The target is a DNA-binding protein of the MmcQ/YjbR family, from Pseudomonadota. Its binding site consists of strands and neighbouring loops, with hydrophobic side chains, polar groups and several lysines.

Target sequence: MSIVDDIKDRANQYADVEQGQSCSQTSFKTNKKAFLFIGEQGGRHKAMFKLSASKAEAIELAKAEPKNYQAGSGAWVTARFSDEEPMPTKRWQIWLEESYSLSAKK

Starting minibinder, 75 residues: QSREEERRLERLQRLLENFSDDNLTELLSLADIFAEALGLGELFEEALSAKSREEFVRRMRRFVREVERKVRAQQ

Predicted structure:
Amino acid sequence: MSIVDDIKDRANQYADVEQGQSCSQTSFKTNKKAFLFIGEQGGRHKAMFKLSASKAEAIELAKAEPKNYQAGSGAWVTARFSDEEPMPTKRWQIWLEESYSLSAKK
Amino acid sequence: QSREEERRLERLQRLLENFSDDNLTELLSLADIFAEALGLGELFEEALSAKSREEFVRRMRRFVREVERKVRAQQ
């Protein structure tokens, strides 16, 4: 099972989640707000998260690993990875949970 | 402030005009800021539900026009 399947499986386990399509990516929404986009770009997986507490980490990662992480000026952050060089499990679990929580709240 | 808001709007417009997979992160970040500040969340989420690049750009243009209208109404 690939890391993408693991991330999607975890996203679907949260309450009140709607899975859909957005451009060429799979989207996950709660409370009518997207909290995960996941798909493919340039032969690698691509996942987009909304971050708050973890945003500082993401900014530093974007500086240290600019090919793998991109931090927007707002909440959205992008990670690019592969099955051979995946996001660390603990990192994507924390980022996904944070992103879900931000969208689940009013 | 109004000056920073106008700069963000101009950047949002440029990102959409030059839309690419590489600028999507910043596009969504700025659009989300406006959607939250101006109560345009439903319109933003409709754009995010587009199933093609062409439809996404079309819906985002509609969203940005609403942002422009609301920003100008504040002045």

Binder helix 2 lies against target F37, M48, W76 and the loop around S73, while helix 3 reaches target S22 and K29. Every structure and outcome here comes from computation, with nothing measured experimentally. Each mutant is made from the running best and compared with it.

## D21Y and A50V

Do D21Y and A50V improve complementarity with the target? No, predicted binding is about the same. In a binder loop, Y21 trades aspartate's packing against target Q41 for contacts with target C23, S24 and K46. V50 keeps alanine's backbone hydrogen bond to target C23. The added contacts bring no clear benefit, so the starting design stays.

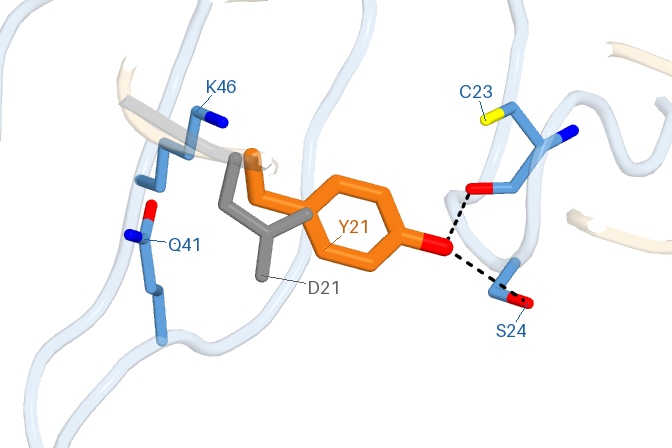
D21Y is shown with the old side chain gray, the new one orange, and target C23, S24, Q41 and K46 blue. Only one of the repeated predictions is pictured each time, with dashes for its possible hydrogen bonds; the text follows the consensus of the predictions, so the two can differ.

## D21K

The D21K mutant binds better than the running best: agree or disagree? Disagree; it is predicted to bind worse. Lysine still rests against target Q41 and adds a backbone hydrogen bond to target K46. Positive charge near that lysine may be unfavorable, though the contacts alone do not explain the decline.

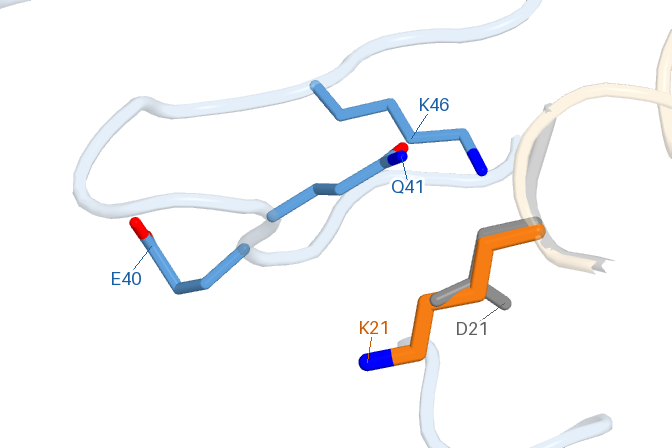
D21K is shown with target E40, Q41 and K46.

## D32L and R53M

Do D32L and R53M strengthen or weaken the complex? They weaken it greatly in the prediction, leaving no reliable binding arrangement. On helix 2, D32 has a salt bridge to target K50 that leucine cannot make, whereas R53 on helix 4 only grazes target C23. Losing the acid is the likelier cause, but neither substitution is tested alone.

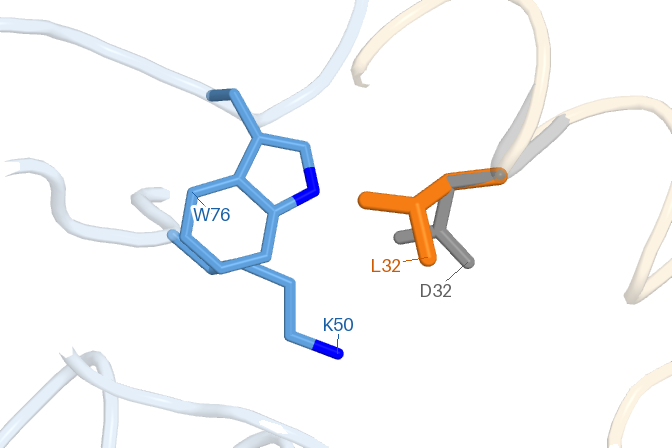
D32L is laid onto the earlier design's pose beside target K50 and W76.

## L24Q and D32E

How do L24Q and D32E affect recognition of the target? Predicted recognition improves. On helix 2, Q24 preserves leucine's packing against target M48, and its amide adds hydrogen bonds to target Q25 and K46. The longer E32 keeps the salt bridge to target K50 and gains a hydrogen bond to target W76. Either could help, even as binder E45 loses its salt bridge to target K29. Both carry forward.

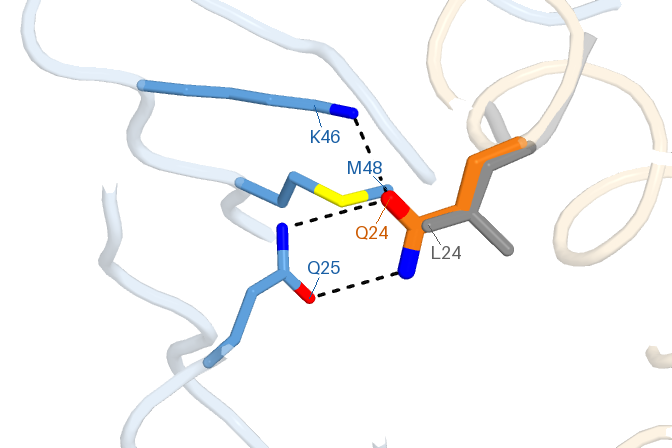
L24Q is shown with target Q25, K46 and M48.

## D22S and L48I

Do D22S and L48I make a better fit? No, modelled binding is far worse. In the loop before helix 2, S22 loses aspartate's hydrogen bond to target Q41. On helix 3, I48 retains leucine's contacts with target S22 and F37, but binder L28 comes away from target M48. Either loss could contribute.

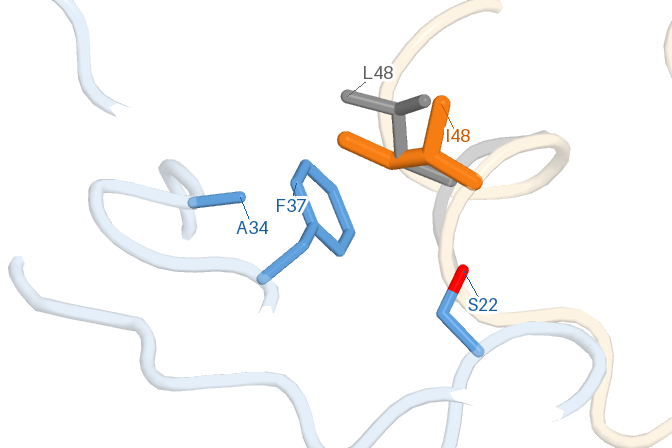
L48I is shown with target S22, A34 and F37.

## E26R

Would you agree that E26R makes a better binder? The prediction disagrees: binding is far worse, and the binder cannot be placed with confidence. E26, on helix 2, packs against target S73 and hydrogen bonds to its side chain and backbone. Arginine, larger and a hydrogen bond donor, probably cannot replace that acceptor.

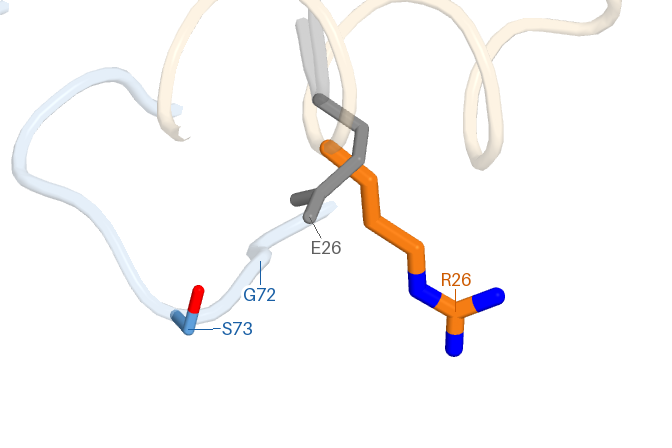
E26R is shown with target G72 and S73.

## E32Y and E45D

Is the complex stronger or weaker with E32Y and E45D? It is predicted to be much weaker, with no dependable structure. Tyrosine removes the charge that pairs with target K50. On helix 3, the shorter aspartate may not reach E45's partners, target K33 and the A34 backbone. Their effects cannot be separated here.

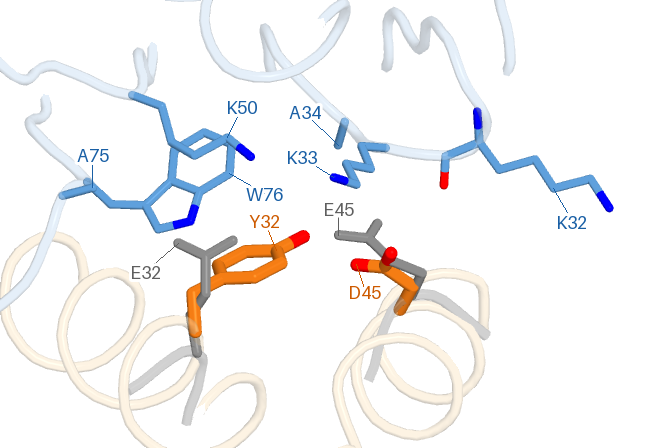
E32Y and E45D are laid onto the earlier design's pose near target K33, A34, K50 and W76.

## E32Q and A50V

What happens to recognition with E32Q and A50V? It suffers greatly in the model. Q32 keeps the hydrogen bond to target W76 but loses the salt bridge to target K50, and binder D21 loses its backbone bond to target R80. V50 still bonds to the target C23 backbone. Since A50V is tolerated alongside D21Y, the missing charge is the stronger suspect.

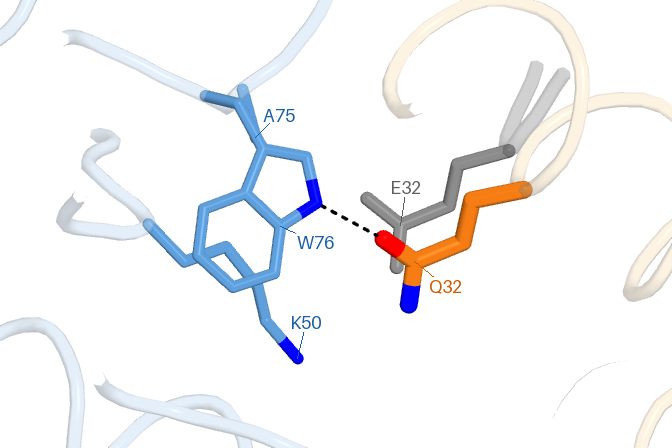
E32Q is shown with target K50, A75 and W76.

## D22Q

Does D22Q improve complementarity? No, predicted binding worsens. Glutamine keeps the backbone hydrogen bond to target Q70 but loses the bond to target Q41, while binder T25 loses its own bond to target Q70. Serine also misses target Q41, suggesting that aspartate's shape and charge suit this spot.

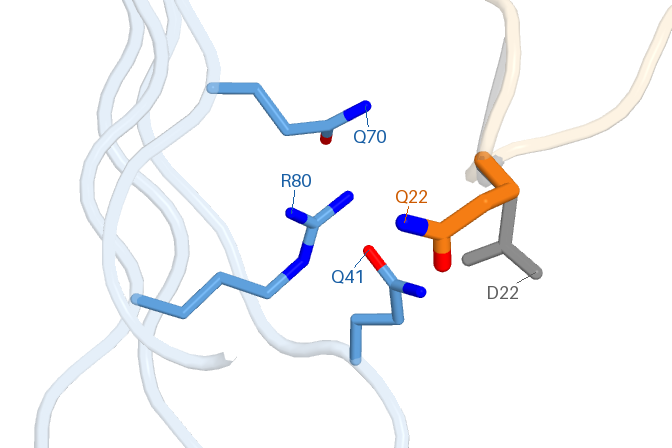
D22Q is shown with target Q41, Q70 and R80.

## I33V

The I33V mutant beats the running best: agree or disagree? Disagree; computed binding is about equal. I33 on helix 2 lies against target G74, whereas the smaller valine makes no lasting contact. That packing seems dispensable, though I33 stays in the running best.

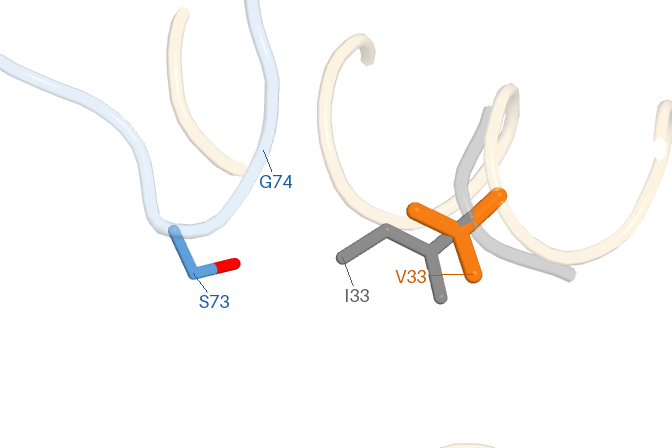
I33V is shown with target S73 and G74.

## D21Y and L30A

Do D21Y and L30A strengthen or weaken the complex? They weaken the modelled complex sharply. Y21 keeps aspartate's contacts and adds packing and a hydrogen bond with target C23. Binder position 30 only brushes target S73, before and after. The contacts do not explain this result.

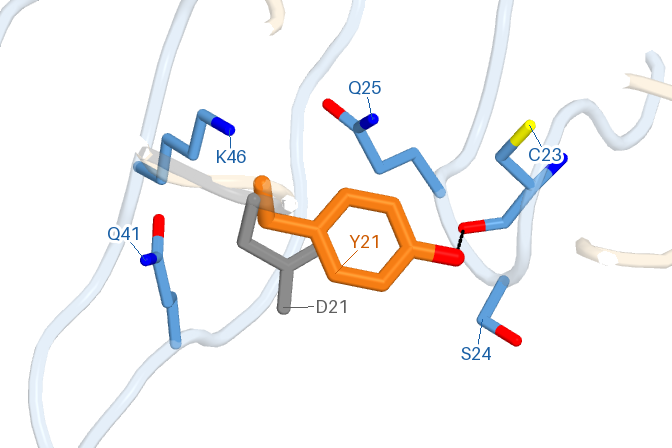
D21Y is shown with target C23, S24, Q25, Q41 and K46.

## L48F and S49T

How does recognition respond to L48F and S49T? It is predicted to suffer. On helix 3, F48 still meets target F37 but loses leucine's backbone hydrogen bond to target S22. T49 gives up serine's hydrogen bond to target K29. The extra bulk at either position may disturb these polar contacts.

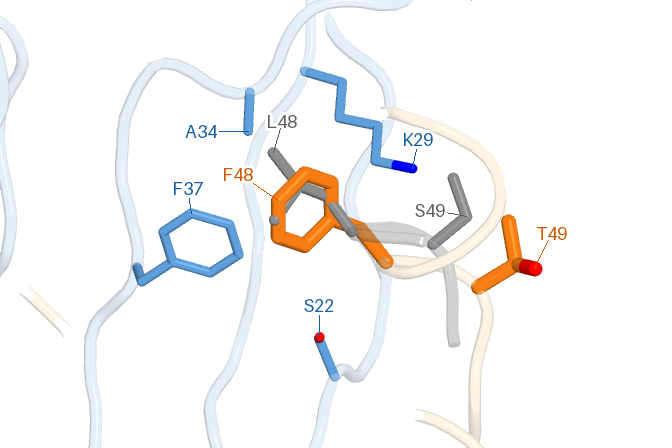
L48F and S49T are shown with target S22, K29, A34 and F37.

## E32D and S49D

Do E32D and S49D improve the match to the target? Yes, predicted binding improves. D49 turns serine's hydrogen bond with target K29 into a salt bridge. The shorter D32 now scarcely reaches target K50 and W76, and binder T25 stops packing against target W76. The new charge pair plausibly outweighs those losses, though it is not tested alone. Both substitutions join the running best.

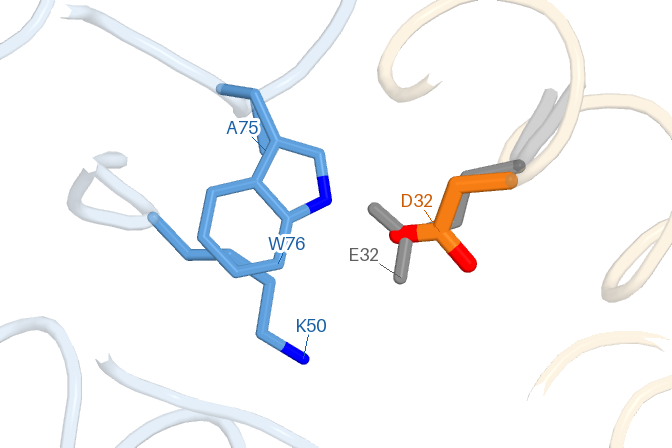
E32D is shown with target K50, A75 and W76.

## L28Y

The L28Y mutant is a better binder: agree or disagree? Agree, it is predicted to bind better. On helix 2, tyrosine meets the same target residues as leucine: F37, M48 and W76. Its larger aromatic ring may cover this hydrophobic patch more fully. L28Y carries forward.

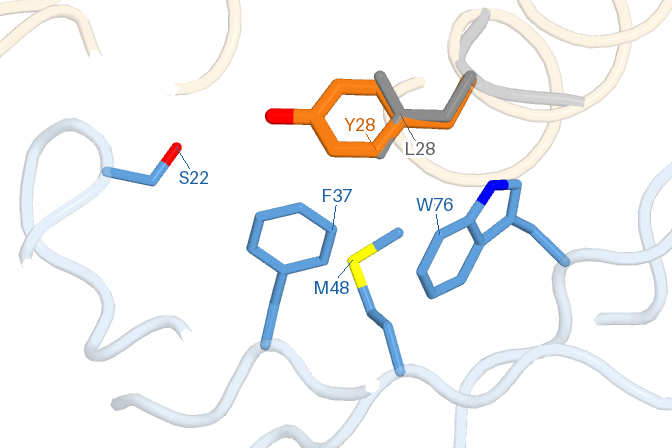
L28Y is shown with target S22, F37, M48 and W76.

## S29P and A50L

Is the complex stronger or weaker with S29P and A50L? It is computed to be far weaker, and the binder's placement becomes uncertain. S29 nestles against target G72 and G74 and hydrogen bonds to the target backbone at G74 and W76. Proline lacks the hydroxyl and probably distorts helix 2. L50 might also disturb the binder loop's backbone bond to target C23.

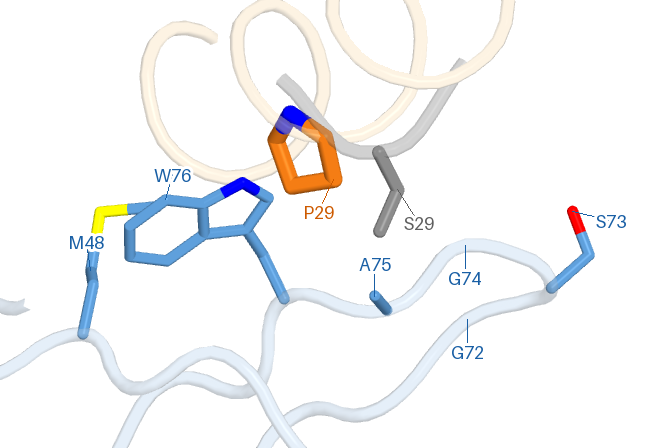
S29P is shown with target M48 and G72 through W76.

## R11K and S29G

What do R11K and S29G do to recognition? It looks essentially the same in the prediction, so neither is kept. On helix 1, K11 loses arginine's faint contact with target S73. G29 gives up serine's hydrogen bonds, but binder L30 and I33 now settle against target S73, perhaps compensating.

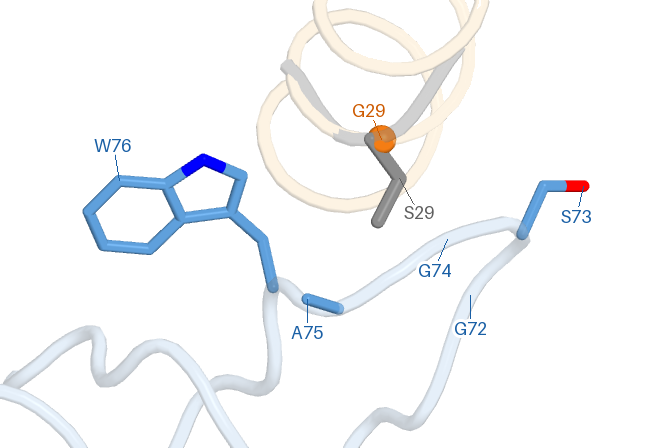
S29G is shown with target G72 through W76.

## S29G and L48Y

Do S29G and L48Y improve complementarity? No, predicted binding is about level, and neither is kept. G29 again loses serine's bonds. Y48 retains the contacts with target S22 and F37 and adds packing and a hydrogen bond at target A34. Binder D32 regains its salt bridge to target K50, while binder E45 lets go of target K33 and A34. Gains and losses may cancel.

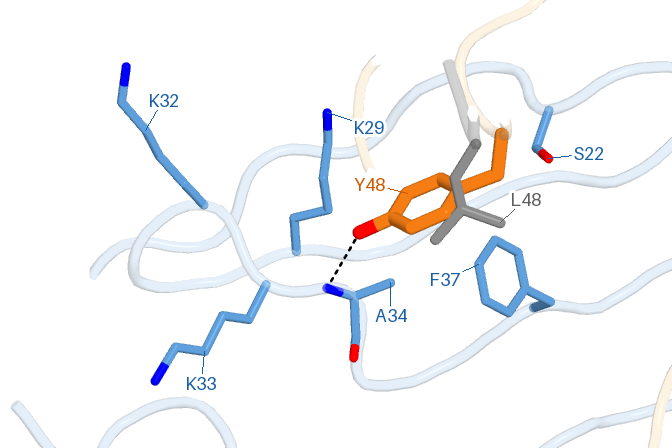
L48Y is shown with target S22, K29, K32, K33, A34 and F37.

## What the target wants

The best design carries L24Q, L28Y and S49D, with position 32 back at aspartate, and is predicted to bind far better than the start.

Final sequence: QSREEERRLERLQRLLENFSDDNQTELYSLADIFAEALGLGELFEEALDAKSREEFVRRMRRFVREVERKVRAQQ

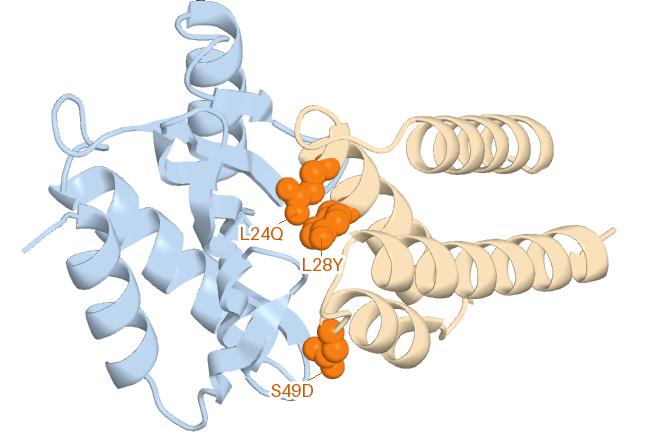
The final complex is shown with the target pale blue, the binder pale orange, and side chains that differ from the start as orange spheres.

The predictions favor a binder whose helix 2 sets tyrosine at position 28 against target F37, M48 and W76, surrounded by polar contacts. Binder D22 bonds to target Q41, binder T25 to target Q70 and T78, and binder E26 to target S73. Glutamine at binder position 24 appears useful because it combines packing with hydrogen bonding.

They also favor acids facing the target's lysines, although this evidence comes from paired substitutions: aspartate at binder position 49 for target K29, and either acid at 32 near target K50, even without a steady salt bridge. Binder position 29 accepts serine or glycine, and position 48 accepts leucine or tyrosine against target F37.

In the binder, the predictions argue against lysine at 21, glutamine at 22 and arginine at 26. With less certainty about the cause, they also disfavor serine at 22, proline at 29, alanine at 30, an uncharged residue at 32, and isoleucine or phenylalanine at 48. Extra contacts alone do not ensure better predicted binding.